The target was a peptidyl-prolyl cis-trans isomerase.

Target sequence: MENLTSPPPNVIDLSKKYSVTVHTSRGDFVIALVDPSVAPQTVNNFVYLAQNHFYDGLTFHRVVAGFVVQGGDPAGNGTGGPAYKLPDESNPSKWPRGTAGMASSAAGVSGSQFFITLGDAPFLATNGVYNHFGQVTSGMDVIDKIQAGDTMRSLDVSAS

Starting nanobody, numbered sequentially along the chain: QVQLVESGGGLVQAGGSLRLSCAASGFTFSNLVNAWYRQAPGKEREWVAAILPSPDDIKYADSVKGRFTISRDNAKNTVYLQMNSLKPEDTAVYYCYVIYEKPYWGQGTQVTVSA

Predicted starting complex, target first:
Amino acid sequence: MENLTSPPPNVIDLSKKYSVTVHTSRGDFVIALVDPSVAPQTVNNFVYLAQNHFYDGLTFHRVVAGFVVQGGDPAGNGTGGPAYKLPDESNPSKWPRGTAGMASSAAGVSGSQFFITLGDAPFLATNGVYNHFGQVTSGMDVIDKIQAGDTMRSLDVSAS
Amino acid sequence: QVQLVESGGGLVQAGGSLRLSCAASGFTFSNLVNAWYRQAPGKEREWVAAILPSPDDIKYADSVKGRFTISRDNAKNTVYLQMNSLKPEDTAVYYCYVIYEKPYWGQGTQVTVSA
């Protein structure tokens, strides 16, 4: 996957529901994405990167027990990702276990790095923007076993 | 065995200050989520301040931002909440919280702010 320097073209249909099956070295999990109208650029970006094999072979580089599993950095250390940032789109008041969000820094919302919460994390809803984009609907037992360095083999997008 | 013990609560006049402490045993705080929650009578327990690990990132609820400061002393295995400019609406039981392998809660310490 080439390094991306600008946001992707639109590939999503706002009237459809999207889910992504993540095939990892530990097994599979499924993220039901939020309604595209809630976070159109974030959903479009995640779908685009998945369909174009951006995440294939990338790692979960950061695991904080009981808090988050984070990955999707081509550099594998938290410093990488596309040159573009996503706009602030979705910041819900609750972050229950199994919530998917985009990683964020002072430079903005990452174009590729994302995390899954391992437990309730309400403190993500204030003082920062972690574009919420989905909820895990199956495979939290797989996610609980992920260790730093485990890989995403492929991501399969479903639209309905 | 994980234990969290809060101290430092009490009665204080509005505008005053208190410093809460939470001492841990059975594990070390370094590189963990630490937080303070509070629960006023008849209300849901609410998050107040948190330290997120790797790298440490500090978050505050809007109602306390600028008045409360969370900090951690790894050598003493203790997390603190410095509460300044206290208001009657800060009256609550304050709970220490940590995510180790799972969430753990302290027993709570009462803070009462009077006019």

The structures and binding effects described here are plausible, but all are computed predictions rather than measurements.

## Variant 1: positions 31 and 99

Asn31Glu + Ile99Val brought a large loss in predicted affinity relative to the starting design. The nanobody's Asn31, in CDR1, had only grazed the target's Val64, while Ile99, in CDR3, had rested against the target's Gly66. The variant could not be placed reliably on the target, so its new contacts were unknown. Glycine has no side chain, and the shorter valine may have failed to reach it, though the new charge at position 31 could also have been responsible.

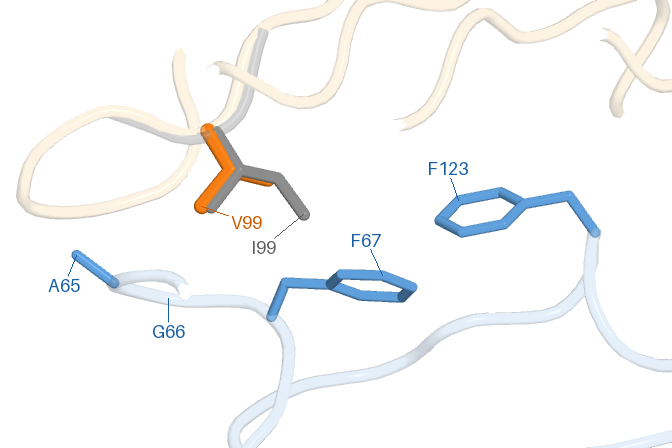
Ile99Val near the target's Ala65, Gly66, Phe67 and Phe123, with the variant laid onto the earlier pose, the old side chain gray, the new one orange and target residues blue. Dashes in these pictures mark polar contacts in a single prediction; a bond that most other predictions lack is treated as absent in the text.

## Variant 2: positions 99 and 100

Ile99Phe + Tyr100Trp was predicted to be highly unfavorable for binding. Both mutations enlarged CDR3 side chains beside a target loop, where Ile99 had met Gly66 and Tyr100 had brushed Ala65 and Gly66. No dependable binding mode emerged. The larger rings may have crowded the loop, but their effects could not be separated.

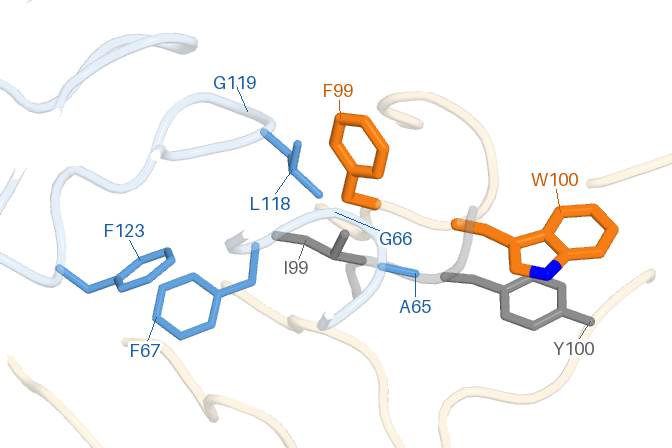
Ile99Phe + Tyr100Trp beside the target's Ala65, Gly66, Phe67 and Phe123.

## Variant 3: positions 50 and 59

Ala50Thr + Lys59Arg ranked far below the starting design in predicted binding. In CDR2, Ala50 had sat against the target's Phe123. Lys59 had lain along the target's Asn127, hydrogen bonding to that residue's backbone and to Tyr130. The variant's position on the target was uncertain. Threonine adds a branch and a hydroxyl where a lone methyl had met an aromatic ring, and arginine keeps lysine's charge but changes its hydrogen-bonding geometry. Either could have spoiled the fit.

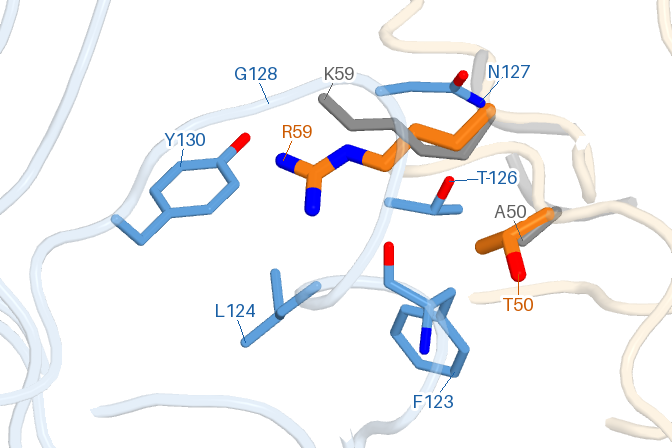
Ala50Thr + Lys59Arg, laid onto the earlier pose, with the target's Phe123, Thr126, Asn127 and Tyr130.

## Variant 4: positions 54 and 101

The Ser54Met + Glu101Tyr variant was predicted to engage the target more strongly than the starting design did. Ser54, in CDR2, had merely skimmed the target's Arg62, whereas Met54 reached Phe67 and Tyr130. Methionine's long, flexible, nonpolar side chain is well suited to settling between aromatic rings. In CDR3, Glu101 had made no lasting contact, and Tyr101 now leaned on the target's Ala65.

Elsewhere, the nanobody's Lys59 picked up Thr126, while Leu52 lost Phe67 and Pro53 lost Val64. The new nonpolar contacts probably outweighed those losses, although neither mutation was tested alone. This variant became the working design.

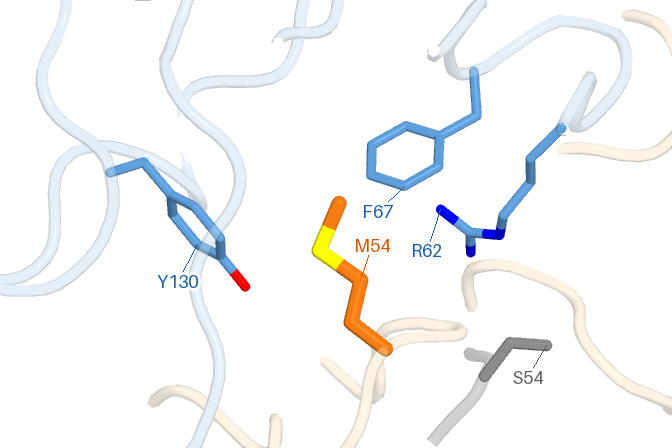
Ser54Met with the target's Arg62, Phe67 and Tyr130, the old binder laid onto the new pose.

## Variant 5: positions 30, 34 and 101

With Ser30Lys + Asn34Leu + Tyr101Lys, the nanobody's predicted hold on the target was stronger than the working design's. Positions 30 and 34, in CDR1, made no persistent target contact before or after. Lys101 only brushed Ala65 and Gly66, giving up the tyrosine's firmer contact with Ala65. The nanobody's Pro53 regained Val64, and Lys59 let go of Thr126.

These contacts did not explain the gain, though they suggested that a ring at position 101 was dispensable. All three mutations were carried into the working design.

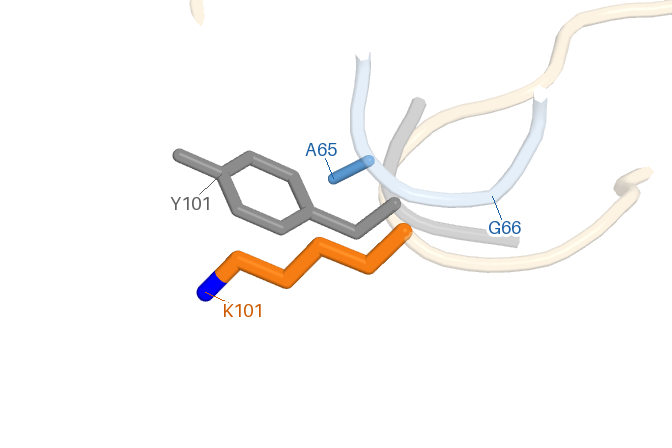
Tyr101Lys next to the target's Ala65 and Gly66.

## Variant 6: positions 50, 53 and 59

Ala50Ser + Pro53Thr + Lys59Leu caused a steep drop in predicted affinity from the working design and left no trustworthy model of the complex. Pro53, in CDR2, had nestled against the target's Val64 and Phe67 while its backbone hydrogen bonded to Arg62. Threonine lacks the ring that restrains proline's backbone. Serine also put a hydroxyl where Ala50 had met Phe123, and leucine could not reproduce Lys59's hydrogen bond to Tyr130. Any of these might have contributed.

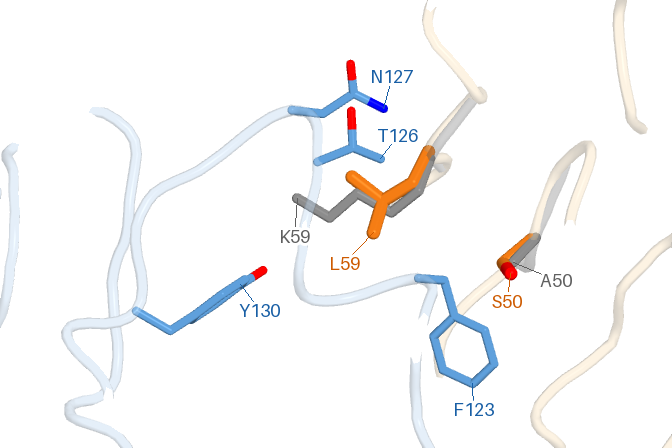
Ala50Ser + Lys59Leu, laid onto the earlier pose, with the target's Phe123, Thr126, Asn127 and Tyr130.

## Variant 7: positions 53, 97 and 101

Pro53Glu + Tyr97Phe + Lys101Asn was strongly unfavorable for predicted binding, and its placement on the target was unresolved. The nanobody's Tyr97 had only lightly touched Asp120 and Phe123, and Lys101 had been similarly marginal at Ala65 and Gly66. That made the loss of Pro53 the likeliest cause, though an unproven one. Glutamate might in principle pair with Arg62, but it is a poor match for the nonpolar Val64 and Phe67.

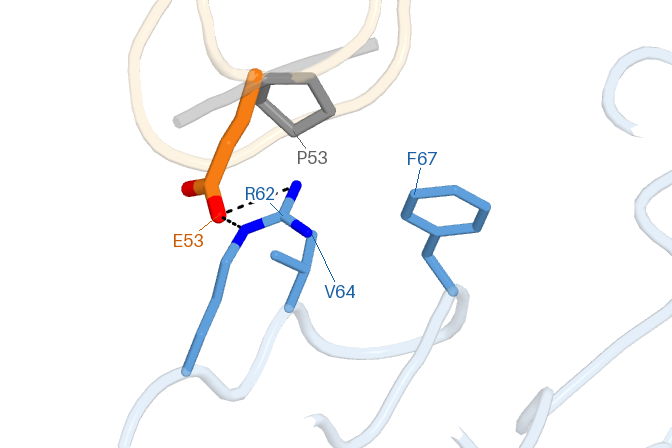
Pro53Glu with the target's Arg62, Val64 and Phe67.

## Variant 8: positions 50, 53 and 59

Ala50Val + Pro53Tyr + Lys59Asn came out far worse than the working design in predicted binding, with no reliable arrangement on the target. Valine added bulk where Ala50 had met Phe123, tyrosine replaced the compact proline at Val64 and Phe67, and asparagine shortened the side chain that had reached Asn127 and Tyr130. Polar and nonpolar replacements of Ala50 had now both appeared in poor variants, hinting at limited room, but each had come with a change to Lys59.

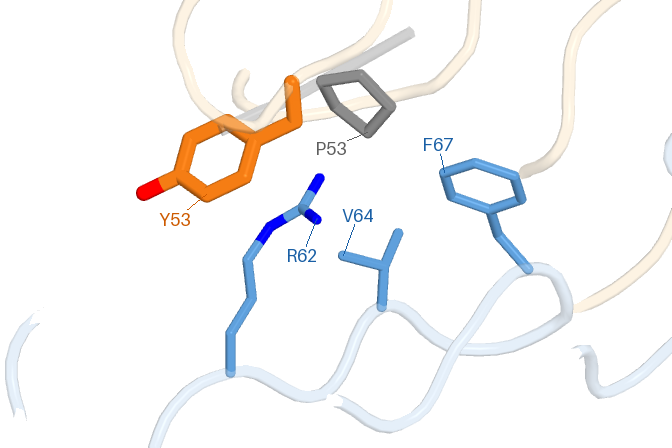
Pro53Tyr with the target's Arg62, Val64 and Phe67.

## Variant 9: positions 52 and 97

The Leu52Gly + Tyr97Ala variant was predicted to engage the target much less strongly than the working design did. Leu52, in CDR2, had lain against Phe123 and, in this comparison, Phe67, while Tyr97 had skirted Asp120 and Phe123. The new complex was too uncertain to interpret. Removing both side chains probably left gaps around Phe123, and glycine may also have loosened CDR2.

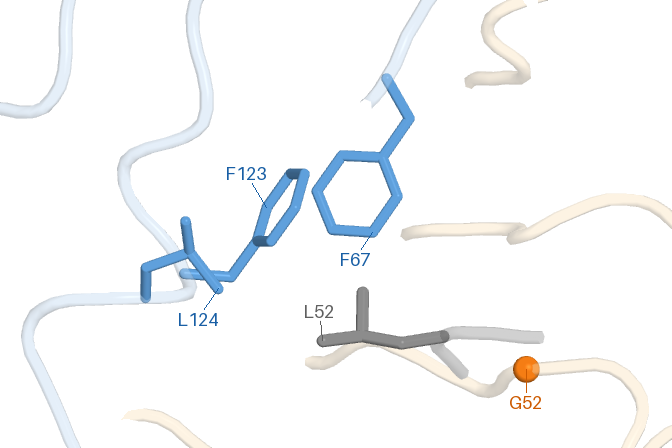
Leu52Gly, laid onto the earlier pose, with the target's Phe67, Phe123 and Leu124.

## Variant 10: position 57

With Asp57Pro alone, the nanobody's predicted grip on the target was stronger than the working design's. Asp57, in CDR2, had just grazed Tyr130, and Pro57 made no consistent target contact. The differences appeared elsewhere. The nanobody's Met54 extended its contacts to the target's Phe115 and Leu124, and Lys101 settled onto Ala65, while Pro53 lost Val64.

The benefit therefore seemed indirect. Proline may have held CDR2 in a shape that seated Met54 deeper among nonpolar residues, and removing a charge at the edge of the interface may also have helped. Asp57Pro joined the working design.

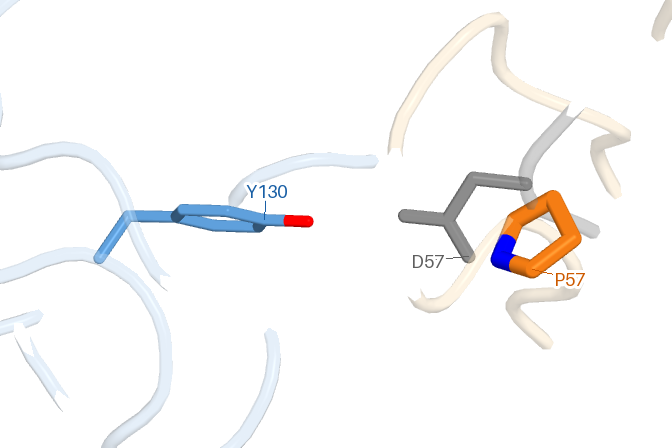
Asp57Pro near the target's Tyr130.

## Variant 11: position 53

Pro53Asp produced a large loss in predicted affinity against the updated working design. Asp53 kept the backbone hydrogen bond to Arg62 but traded proline's contact with Phe67 for one with Val64. The nanobody's Leu52 gained Phe67, and Lys59 gained a hydrogen bond to Tyr130.

As a single mutation, this showed that keeping the bond to Arg62 was not enough. Proline's rigidity and its fit against Phe67 were probably what counted, a reading consistent with the threonine, glutamate and tyrosine variants.

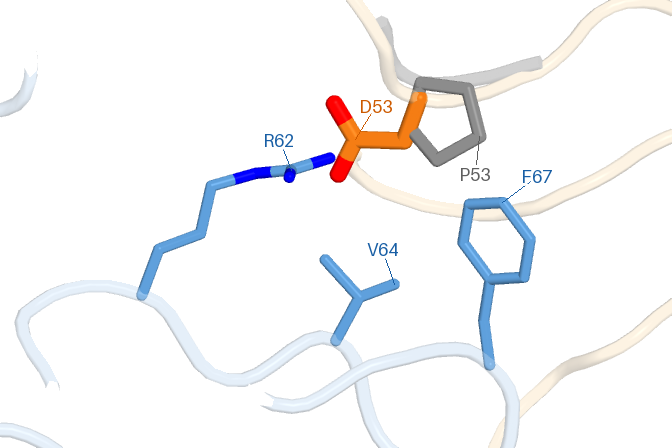
Pro53Asp with the target's Arg62, Val64 and Phe67.

## Variant 12: positions 55, 59 and 101

Pro55Leu + Lys59Val + Lys101Trp had a sharply unfavorable effect on predicted binding. Leu55, in CDR2, met the target's Ser105 just as proline had. Val59 kept the contact with Thr126 and added Phe123, while Trp101 only skimmed Ala65 and Gly66, loosening lysine's contact with Ala65. Such modest shifts did not account for so large a loss. Giving up a loop proline or two positive charges may have mattered more.

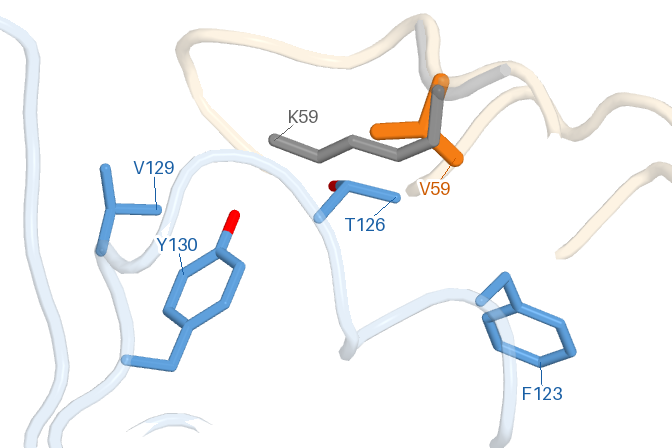
Lys59Val with the target's Phe123, Thr126, Val129 and Tyr130.

## Variant 13: positions 52 and 53

Leu52Tyr + Pro53Leu fell far behind the working design in predicted binding and yielded no credible complex. Leu52 had rested on Phe123, and Pro53 had engaged Phe67 and Arg62. Leucine kept position 53 nonpolar but lacked proline's shape and backbone restraint, and tyrosine may have been too large beside Phe123.

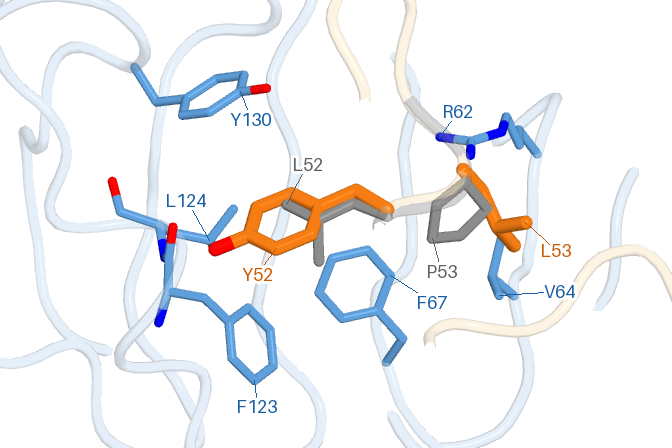
Leu52Tyr + Pro53Leu, laid onto the earlier pose, with the target's Arg62, Val64, Phe67 and Phe123.

## Variant 14: positions 33, 52 and 99

The Val33Ile + Leu52Ile + Ile99Tyr variant was predicted to engage the target far more weakly than the working design did. In CDR1, Val33 had bridged Phe67 and Phe123, whereas Ile33 touched Gly66 and Phe67. Ile52 added Phe67 to its contact with Phe123, and Tyr99 added Ala65 to Gly66. The nanobody's Pro53 also gained Val64, and Lys59 gained Phe123.

However, Met54 lost Phe115 and Leu124, and Lys101 lost Ala65, the very contacts that had arrived with Asp57Pro. The altered side chains may have nudged the nanobody enough to lift Met54 from its deeper seat.

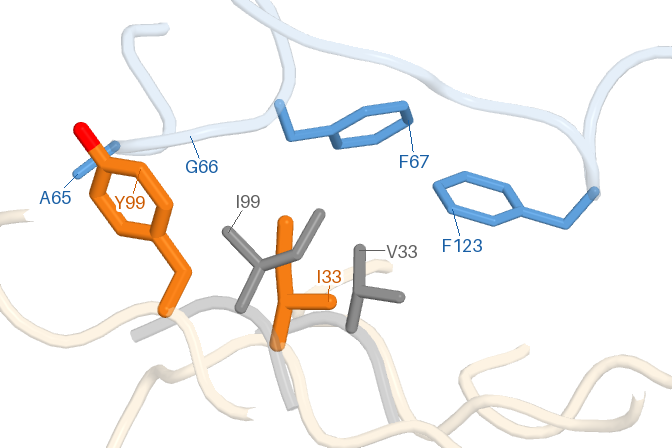
Val33Ile + Ile99Tyr with the target's Ala65, Gly66, Phe67 and Phe123.

## Variant 15: positions 31, 53 and 99

With Asn31Glu + Pro53Leu + Ile99Arg, the predicted hold on the target was much weaker than the working design's, and the binding mode was undetermined. The mutations put charges where Asn31 had brushed Val64 and Ile99 had met Gly66, and removed the proline from Phe67. Charged groups are costly to bury against nonpolar surfaces, though losing Pro53 might have been enough by itself.

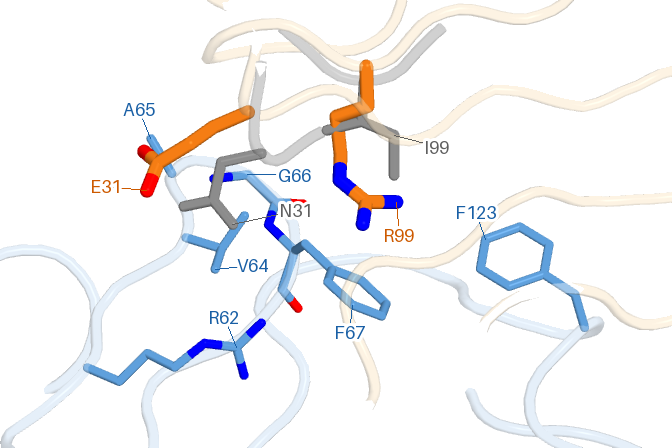
Asn31Glu + Ile99Arg, laid onto the earlier pose, with the target's Val64, Ala65, Gly66 and Phe67.

## The final design

The best design overall was variant 10, which carried Ser30Lys + Asn34Leu + Ser54Met + Asp57Pro + Glu101Lys relative to the start. It was predicted to bind far better than the starting nanobody, and its interface was modelled with confidence.

Final sequence: QVQLVESGGGLVQAGGSLRLSCAASGFTFKNLVLAWYRQAPGKEREWVAAILPMPDPIKYADSVKGRFTISRDNAKNTVYLQMNSLKPEDTAVYYCYVIYKKPYWGQGTQVTVSA

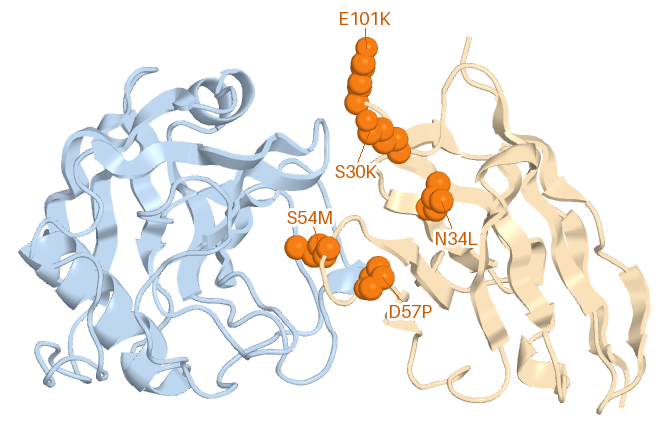
The whole final complex, with the target pale blue, the nanobody pale orange and side chains that differ from the start as orange spheres.

## What this target wants

The predictions favored a close nonpolar fit around the target's Phe67 and Phe123. The nanobody's Val33 bridged both rings, the small Ala50 and aliphatic Leu52 met Phe123, and the framework's Trp47 covered Pro122, Phe123 and Thr126. A long, flexible, nonpolar side chain suited position 54, where methionine reached Phe67, Phe115, Leu124 and Tyr130.

They also favored prolines in CDR2. Pro53 lay against Phe67 with its backbone bonded to Arg62, and Pro57 appeared to help by shaping the loop. Around this core, the nanobody's Pro55 met Ser105, Lys59 met Thr126, the medium-sized, nonpolar Ile99 met Gly66, and Lys101 met Ala65.

The clearest thing to avoid was replacing Pro53. Enlarging Ala50 or changing Leu52, Lys59 or Ile99 also accompanied large predicted losses, though always alongside other mutations. New contacts did not guarantee a gain, and the predictions favored keeping Pro53 in place and Met54 deeply seated.